The target is phosphoribosylpyrophosphate synthetase from Cytophagales, possibly a single domain of it.

Target sequence: MTMDTVLEIIKKLQDKGYHIDYNKSPNLKKLEKTPQLFKVDEIFRYEGLTDPEDETIVYAISSGINNQKGILVNGYGIYALPEVEEIINKLNAS

Starting nanobody, numbered sequentially along the chain: QVQLQESGGGLVQAGGSLRLSCAASGSISSTYTVGWYRQAPGKEREFVAGIYWFGVTEYADSVKGRFTISRDNDTVYLQMNSLKPEDTAVYYCAAERYSLTFDEDYFDYWGQGTQVTVSS

Modelled complex:
Amino acid sequence: MTMDTVLEIIKKLQDKGYHIDYNKSPNLKKLEKTPQLFKVDEIFRYEGLTDPEDETIVYAISSGINNQKGILVNGYGIYALPEVEEIINKLNAS
Amino acid sequence: QVQLQESGGGLVQAGGSLRLSCAASGSISSTYTVGWYRQAPGKEREFVAGIYWFGVTEYADSVKGRFTISRDNDTVYLQMNSLKPEDTAVYYCAAERYSLTFDEDYFDYWGQGTQVTVSS
């Protein structure tokens, strides 16, 4: 049986209550401006079928102060978002 | 701020092929999730095929193996092969930045539609 796909991972997270789309403004701005209010609960990496060095990364993110949970995705190649990596670094720099 | 225009529809015999295009006047760069939907007379609009902003594709069961979605810069294509009369509908493209779903209620930008008619 093959591993979960990126879509299966996203669906599972949504079923666990991770409903916020953190890639969208203004949600992304909240992570950028107040990273100390959030944490990364889980990280999932999915390699592309055409190039195993390419990864889509899915982050499960929660806020401890308002019980909100959501998903942040970073792609590869033309889909890569450098600001997402910066934001994740800020969340991890505790 | 994004205007979408579908093209490539028409009349085709069953078993034939058509290629639909969805072009944008603004940027629907790699940050947009783009979906194709269709609506036959007297029926609800239904999802056909889509490509997420991170490059993963999804297809309705009724078109898997026959339809292929692809993206080239700001243009999204739907290659429709082995067409059947039940594929007859108006086809719409829609776009939403960073969407993680193809639920049509989440899409703000829609084209005007292109008619596809498949005769037996």

All structures and effects on binding described here are computed, and none has been measured.

The first trial swaps R to E at position 97, in the binder's CDR3, where the arginine only grazes the target's K24. Predicted binding is improved, and E97 is carried forward. The glutamate lies just as loosely against K24, so direct contacts do not explain the gain. A negative charge probably suits the neighborhood of this lysine better than a positive one.

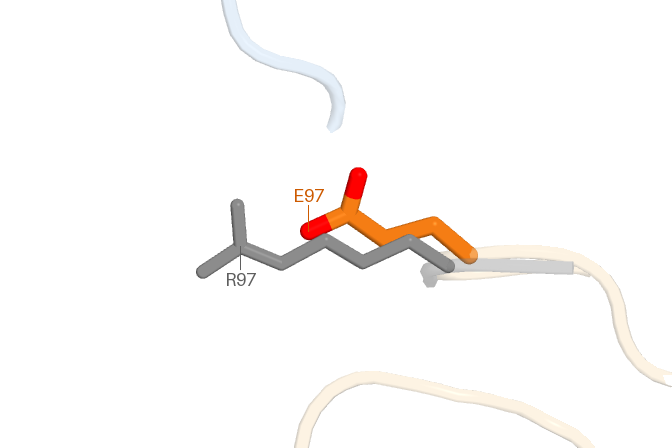
R to E at position 97, with the old side chain in gray and the new one in orange; target residues, blue in the close-ups, are too distant to be drawn here. Each close-up shows one of several predicted models, with close polar atoms joined by dashes; the discussion ignores those that don't recur across predictions.

Trial 2 changes F to V at position 54, in CDR2. The phenylalanine rests on a hydrophobic patch formed by the target's helix residues L7 and I10 and strand residue V73. Predicted affinity is far lower, and the running best keeps F54. The variant cannot be placed reliably on the target, but valine is likely too short to cover what the ring covered.

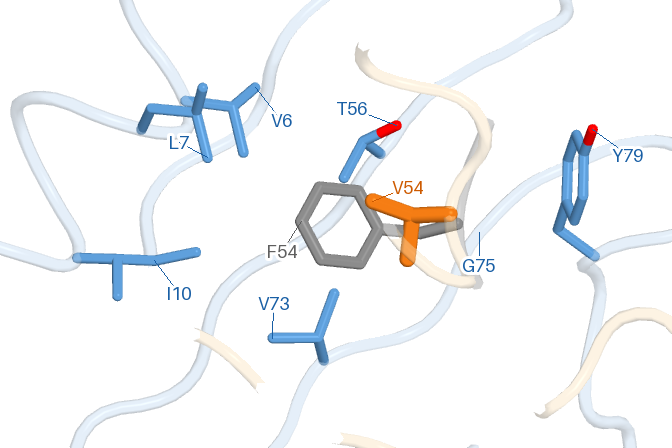
F to V at position 54, with target residues including L7, I10 and V73.

The neighboring CDR2 glycine, which brushes the target's Y79, is changed in trial 3: G to I at position 55. The swap is expected to hurt binding and is dropped. No dependable structure of the complex emerges. The loop may need the tight turn that glycine allows, or may lack room for a side chain.

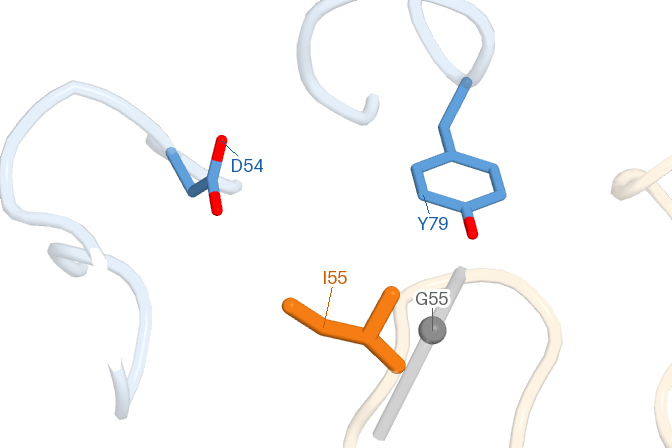
G to I at position 55, with the target's D54 and Y79.

Trial 4 swaps W to L at position 53, a CDR2 residue whose large ring lies against the target's N23, V73 and L81. Predicted binding is much weaker, so W53 stays. The binding arrangement becomes uncertain, leaving no new contacts to interpret. Leucine is hydrophobic too, which suggests that the site also needs the breadth of a flat ring.

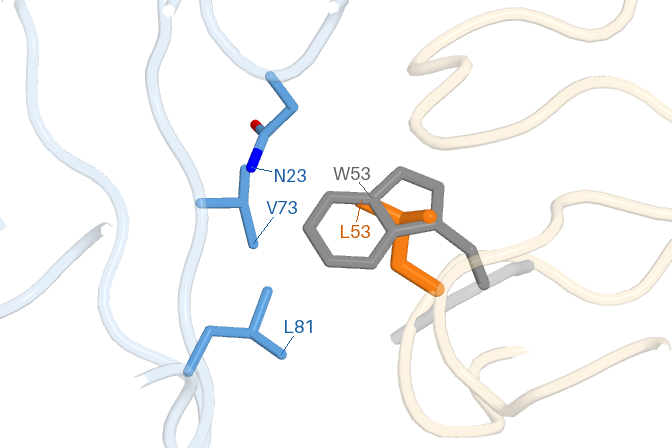
W to L at position 53, with the target's N23, V73 and L81.

In trial 5 the swap is Y to F at position 98, in CDR3. In the running best, this tyrosine sits against the target's loop residues N23 and K24. Predicted affinity is much higher, and F98 joins E97. The phenylalanine keeps those contacts and also reaches the target's L81, as the tyrosine did in the starting design. Only a hydroxyl has been removed, so the ring probably settles more easily beside the leucine without a polar group to bury.

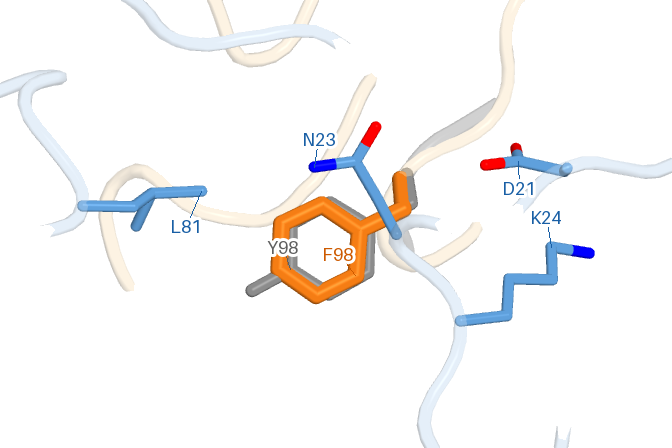
Y to F at position 98, with the target's D21, N23, K24 and L81.

Trial 6 makes the next CDR3 residue smaller, S to G at position 99. The serine has only marginal contact with the target's D21. Predicted binding is reduced, and the serine is retained. Glycine remains near D21, but the binder's S30 loses its hydrogen bond to the backbone of the target's I78. The binder's F54 also shifts from the target's L7 to T56, while the binder's E58 meets L7. A more flexible CDR3 may let the whole nanobody sit differently.

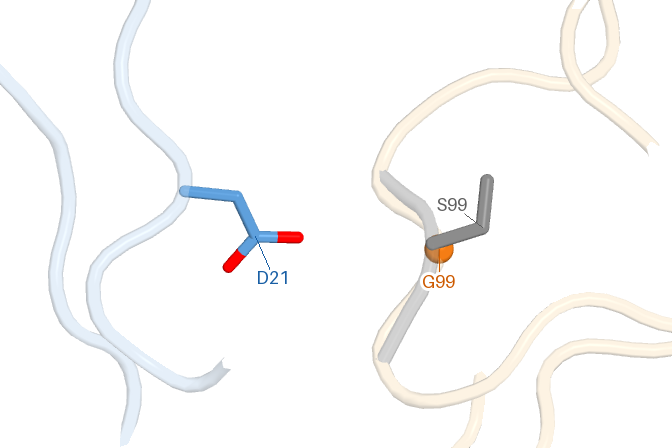
S to G at position 99, with the target's D21.

Trial 7 swaps Y to L at position 52, where the CDR2 tyrosine leans on L7 in the target's helix. Predicted binding is essentially unchanged, and the running best keeps Y52. Leucine only skims L7. The binder's E58 moves against that residue, and its F54 trades L7 for the target's T56. The tyrosine ring seems dispensable, perhaps because other residues can share the job of covering L7.

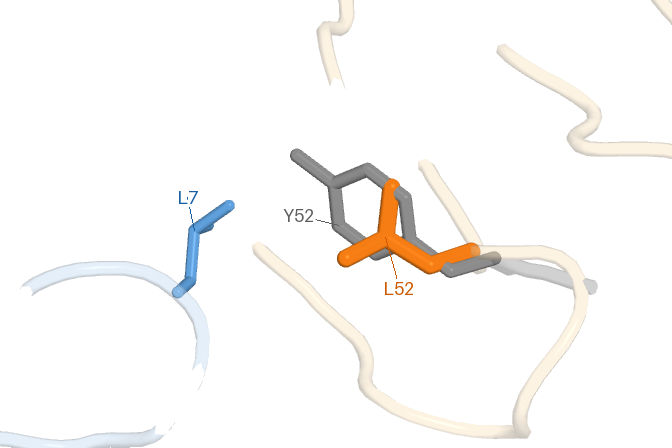
Y to L at position 52, with the target's L7.

Trial 8 returns to CDR3 with F to L at position 98, replacing the ring that contacts the target's N23, K24 and L81. Predicted binding is far weaker, so F98 remains. Leucine holds on to N23 and K24 but falls short of L81, and the binder's E58 replaces its F54 against the target's L7. Taken with the tyrosine result, this suggests that the site prefers a side chain with both a ring's reach and a nonpolar tip.

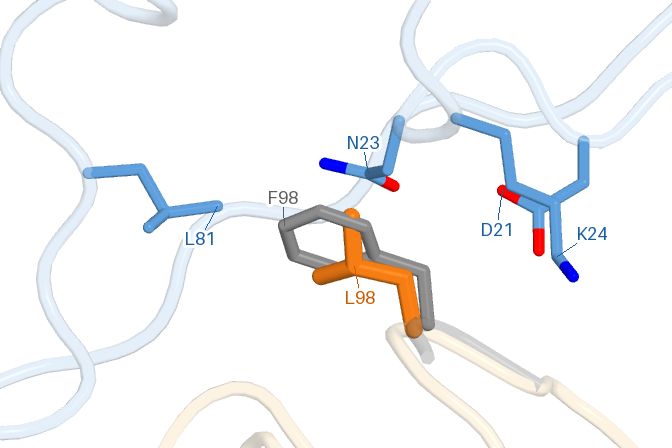
F to L at position 98, with the target's D21, N23, K24 and L81.

In trial 9, F to I at position 54 puts a branched side chain in place of the ring lying on the target's L7, I10 and V73. Predicted affinity drops sharply, and the swap is discarded. Isoleucine makes only glancing contact with the target's V6, I10, V73 and Y79, although the binder's V56 picks up the target's M3. As with valine, hydrophobic character appears insufficient without the size and shape to fill the site.

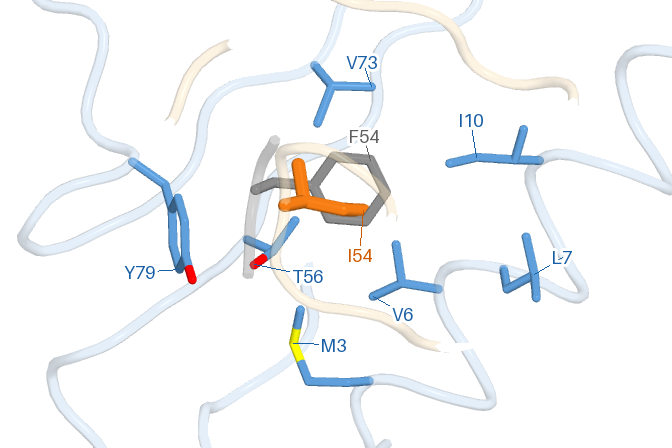
F to I at position 54, with target residues including V6, L7, I10, V73 and Y79.

Trial 10 swaps W to Q at position 53, exchanging the ring against the target's N23, V73 and L81 for a flexible polar chain. This is expected to hurt binding greatly, and W53 is kept. Glutamine just brushes the target's N23 and Y79, giving up V73 and L81. Elsewhere the binder's E58 meets the target's L7, and its F98 forms a backbone hydrogen bond with the target's K24. These additions apparently cannot make up for the lost ring.

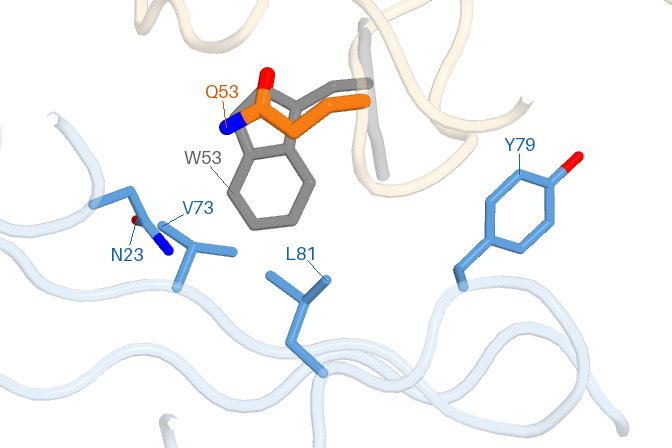
W to Q at position 53, with the target's N23, V73, Y79 and L81.

Trial 11 changes G to V at position 55, the glycine at the fringe of the target's Y79. Predicted binding is greatly reduced, and G55 stays. The modelled complex is again too uncertain to read. Valine and isoleucine both branch close to the backbone, so either could strain the loop that presents the binder's residues 53 and 54.

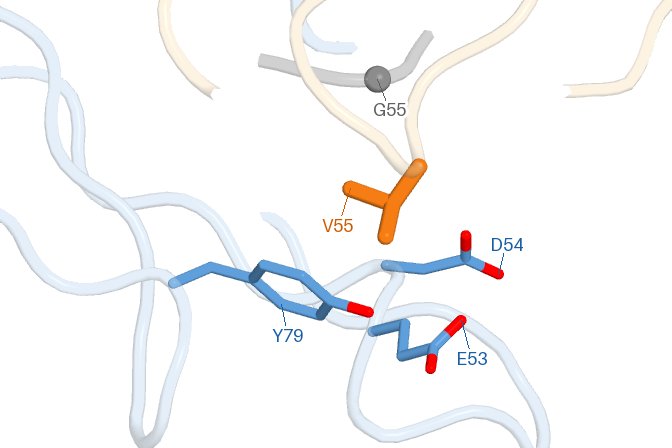
G to V at position 55, with the target's E53, D54 and Y79.

In trial 12 the swap is Y to P at position 52, the tyrosine resting on the target's L7. Predicted affinity is lower, and the running best is left as it is. Proline still contacts L7, but the binder's V56 lets go of it. The binder's E58 gains L7, and its F54 gains the target's T56. Since leucine is tolerated here, the cost probably comes from proline's constraint on the CDR2 backbone.

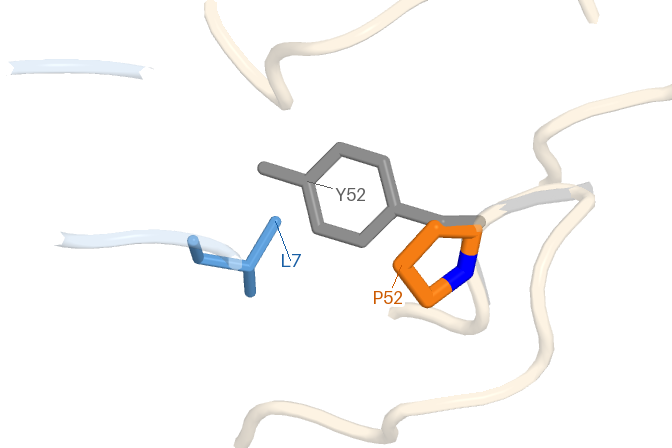
Y to P at position 52, with the target's L7.

Trial 13 swaps T to N at position 57, a CDR2 residue that hardly reaches the target's L7. Predicted binding stays about the same, and T57 is retained. Asparagine is equally peripheral, so exchanging one small polar side chain for another probably alters little that the target encounters.

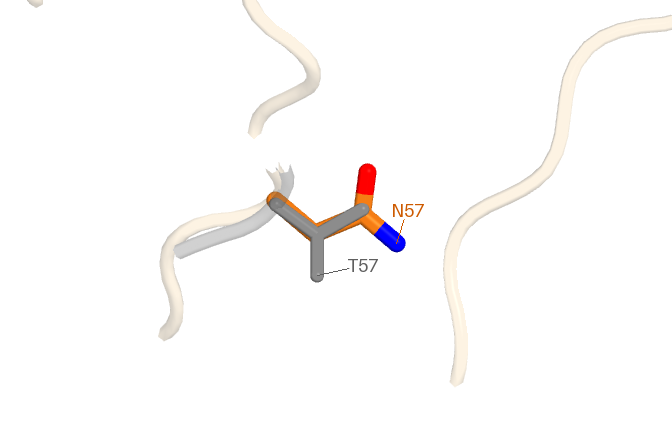
T to N at position 57, with no target residue near enough to be drawn.

Trial 14 introduces L to W at position 100, in CDR3. The leucine nestles against the target's I10, D21 and I71. Predicted binding is much weaker, so L100 stays. Tryptophan keeps these partners and adds the target's Q14, but the binder's F54 loses the target's I10 and its V56 loses the target's L7. The bulky ring likely gains its own contact by easing CDR2 away from the helix.

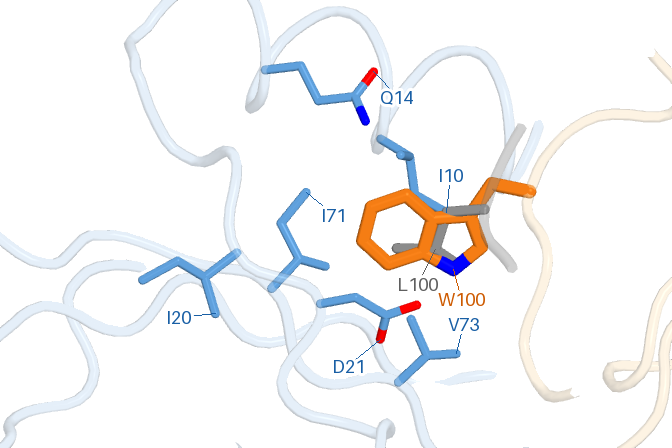
L to W at position 100, with target residues including I10, Q14, D21 and I71.

Trial 15 swaps F to Y at position 54, adding a hydroxyl to the ring that covers the target's L7, I10 and V73. Predicted affinity is about level, and the running best keeps F54. Tyrosine holds I10 and V73 and contacts the target's V6 in place of L7, while the binder's V56 loses V6. Set beside valine and isoleucine, this points to the aromatic ring as the important feature, with room for a hydroxyl.

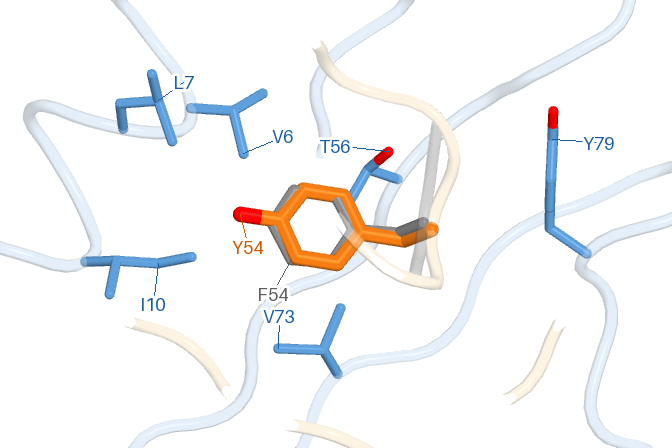
F to Y at position 54, with target residues including V6, L7, I10 and V73.

In trial 16, W to F at position 53 puts a smaller aromatic group where tryptophan meets the target's N23, V73 and L81. Predicted binding is stronger, and F53 is carried forward. Phenylalanine keeps the same partners. The binder's F54 gains the target's T56, while its L100 loses the target's I10. The contacts alone do not settle the reason, but a compact ring may fit more comfortably while supplying the flat face that leucine and glutamine lack.

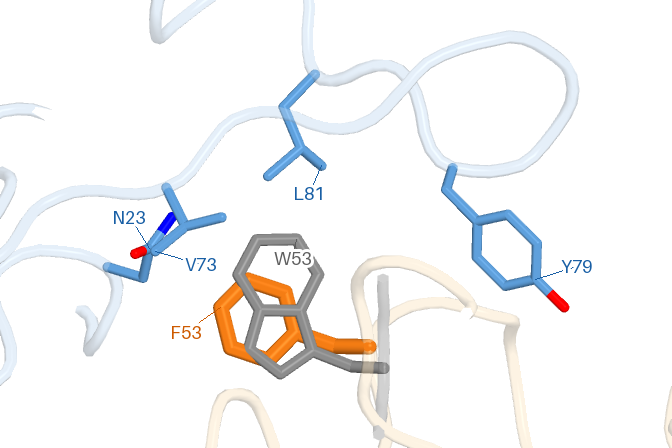
W to F at position 53, with the target's N23, V73, Y79 and L81.

The best design overall combines R to E at position 97, Y to F at position 98 and W to F at position 53. Its predicted binding is far stronger than the starting nanobody's, and its interface is modelled with confidence.

Final sequence: QVQLQESGGGLVQAGGSLRLSCAASGSISSTYTVGWYRQAPGKEREFVAGIYFFGVTEYADSVKGRFTISRDNDTVYLQMNSLKPEDTAVYYCAAEEFSLTFDEDYFDYWGQGTQVTVSS

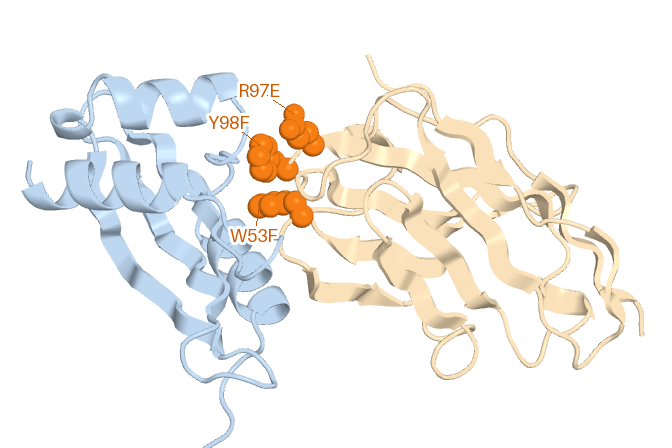
The whole final complex, with the target in pale blue, the binder in pale orange and the side chains that differ from the start as orange spheres.

Against this target, the predictions favor aromatic rings at binder positions 53, 54 and 98. Phenylalanine does best at 53, against the target's N23, V73 and L81, and at 98, against its N23, K24 and L81. Either phenylalanine or tyrosine serves at 54, over the target's I10 and V73. Leucine is preferred to tryptophan at 100, beside the target's D21 and I71, and glutamate to arginine at 97, near its K24.

Around this core, the modelled binder's E96 forms a salt bridge with the target's K24, and its S30 hydrogen-bonds to the backbone of the target's I78. The binder's S30 and framework R71 both lie against the target's Y79. Of these binder residues, none was varied, so their importance is untested. Binder positions 52 and 57 show some latitude, accepting leucine and asparagine respectively.

The predictions argue against replacing the core rings with aliphatic or flexible polar chains, and against a hydroxyl on the ring at 98. They also favor leaving the binder's loops free to keep their shape, with glycine retained at 55, serine at 99 and no proline at 52.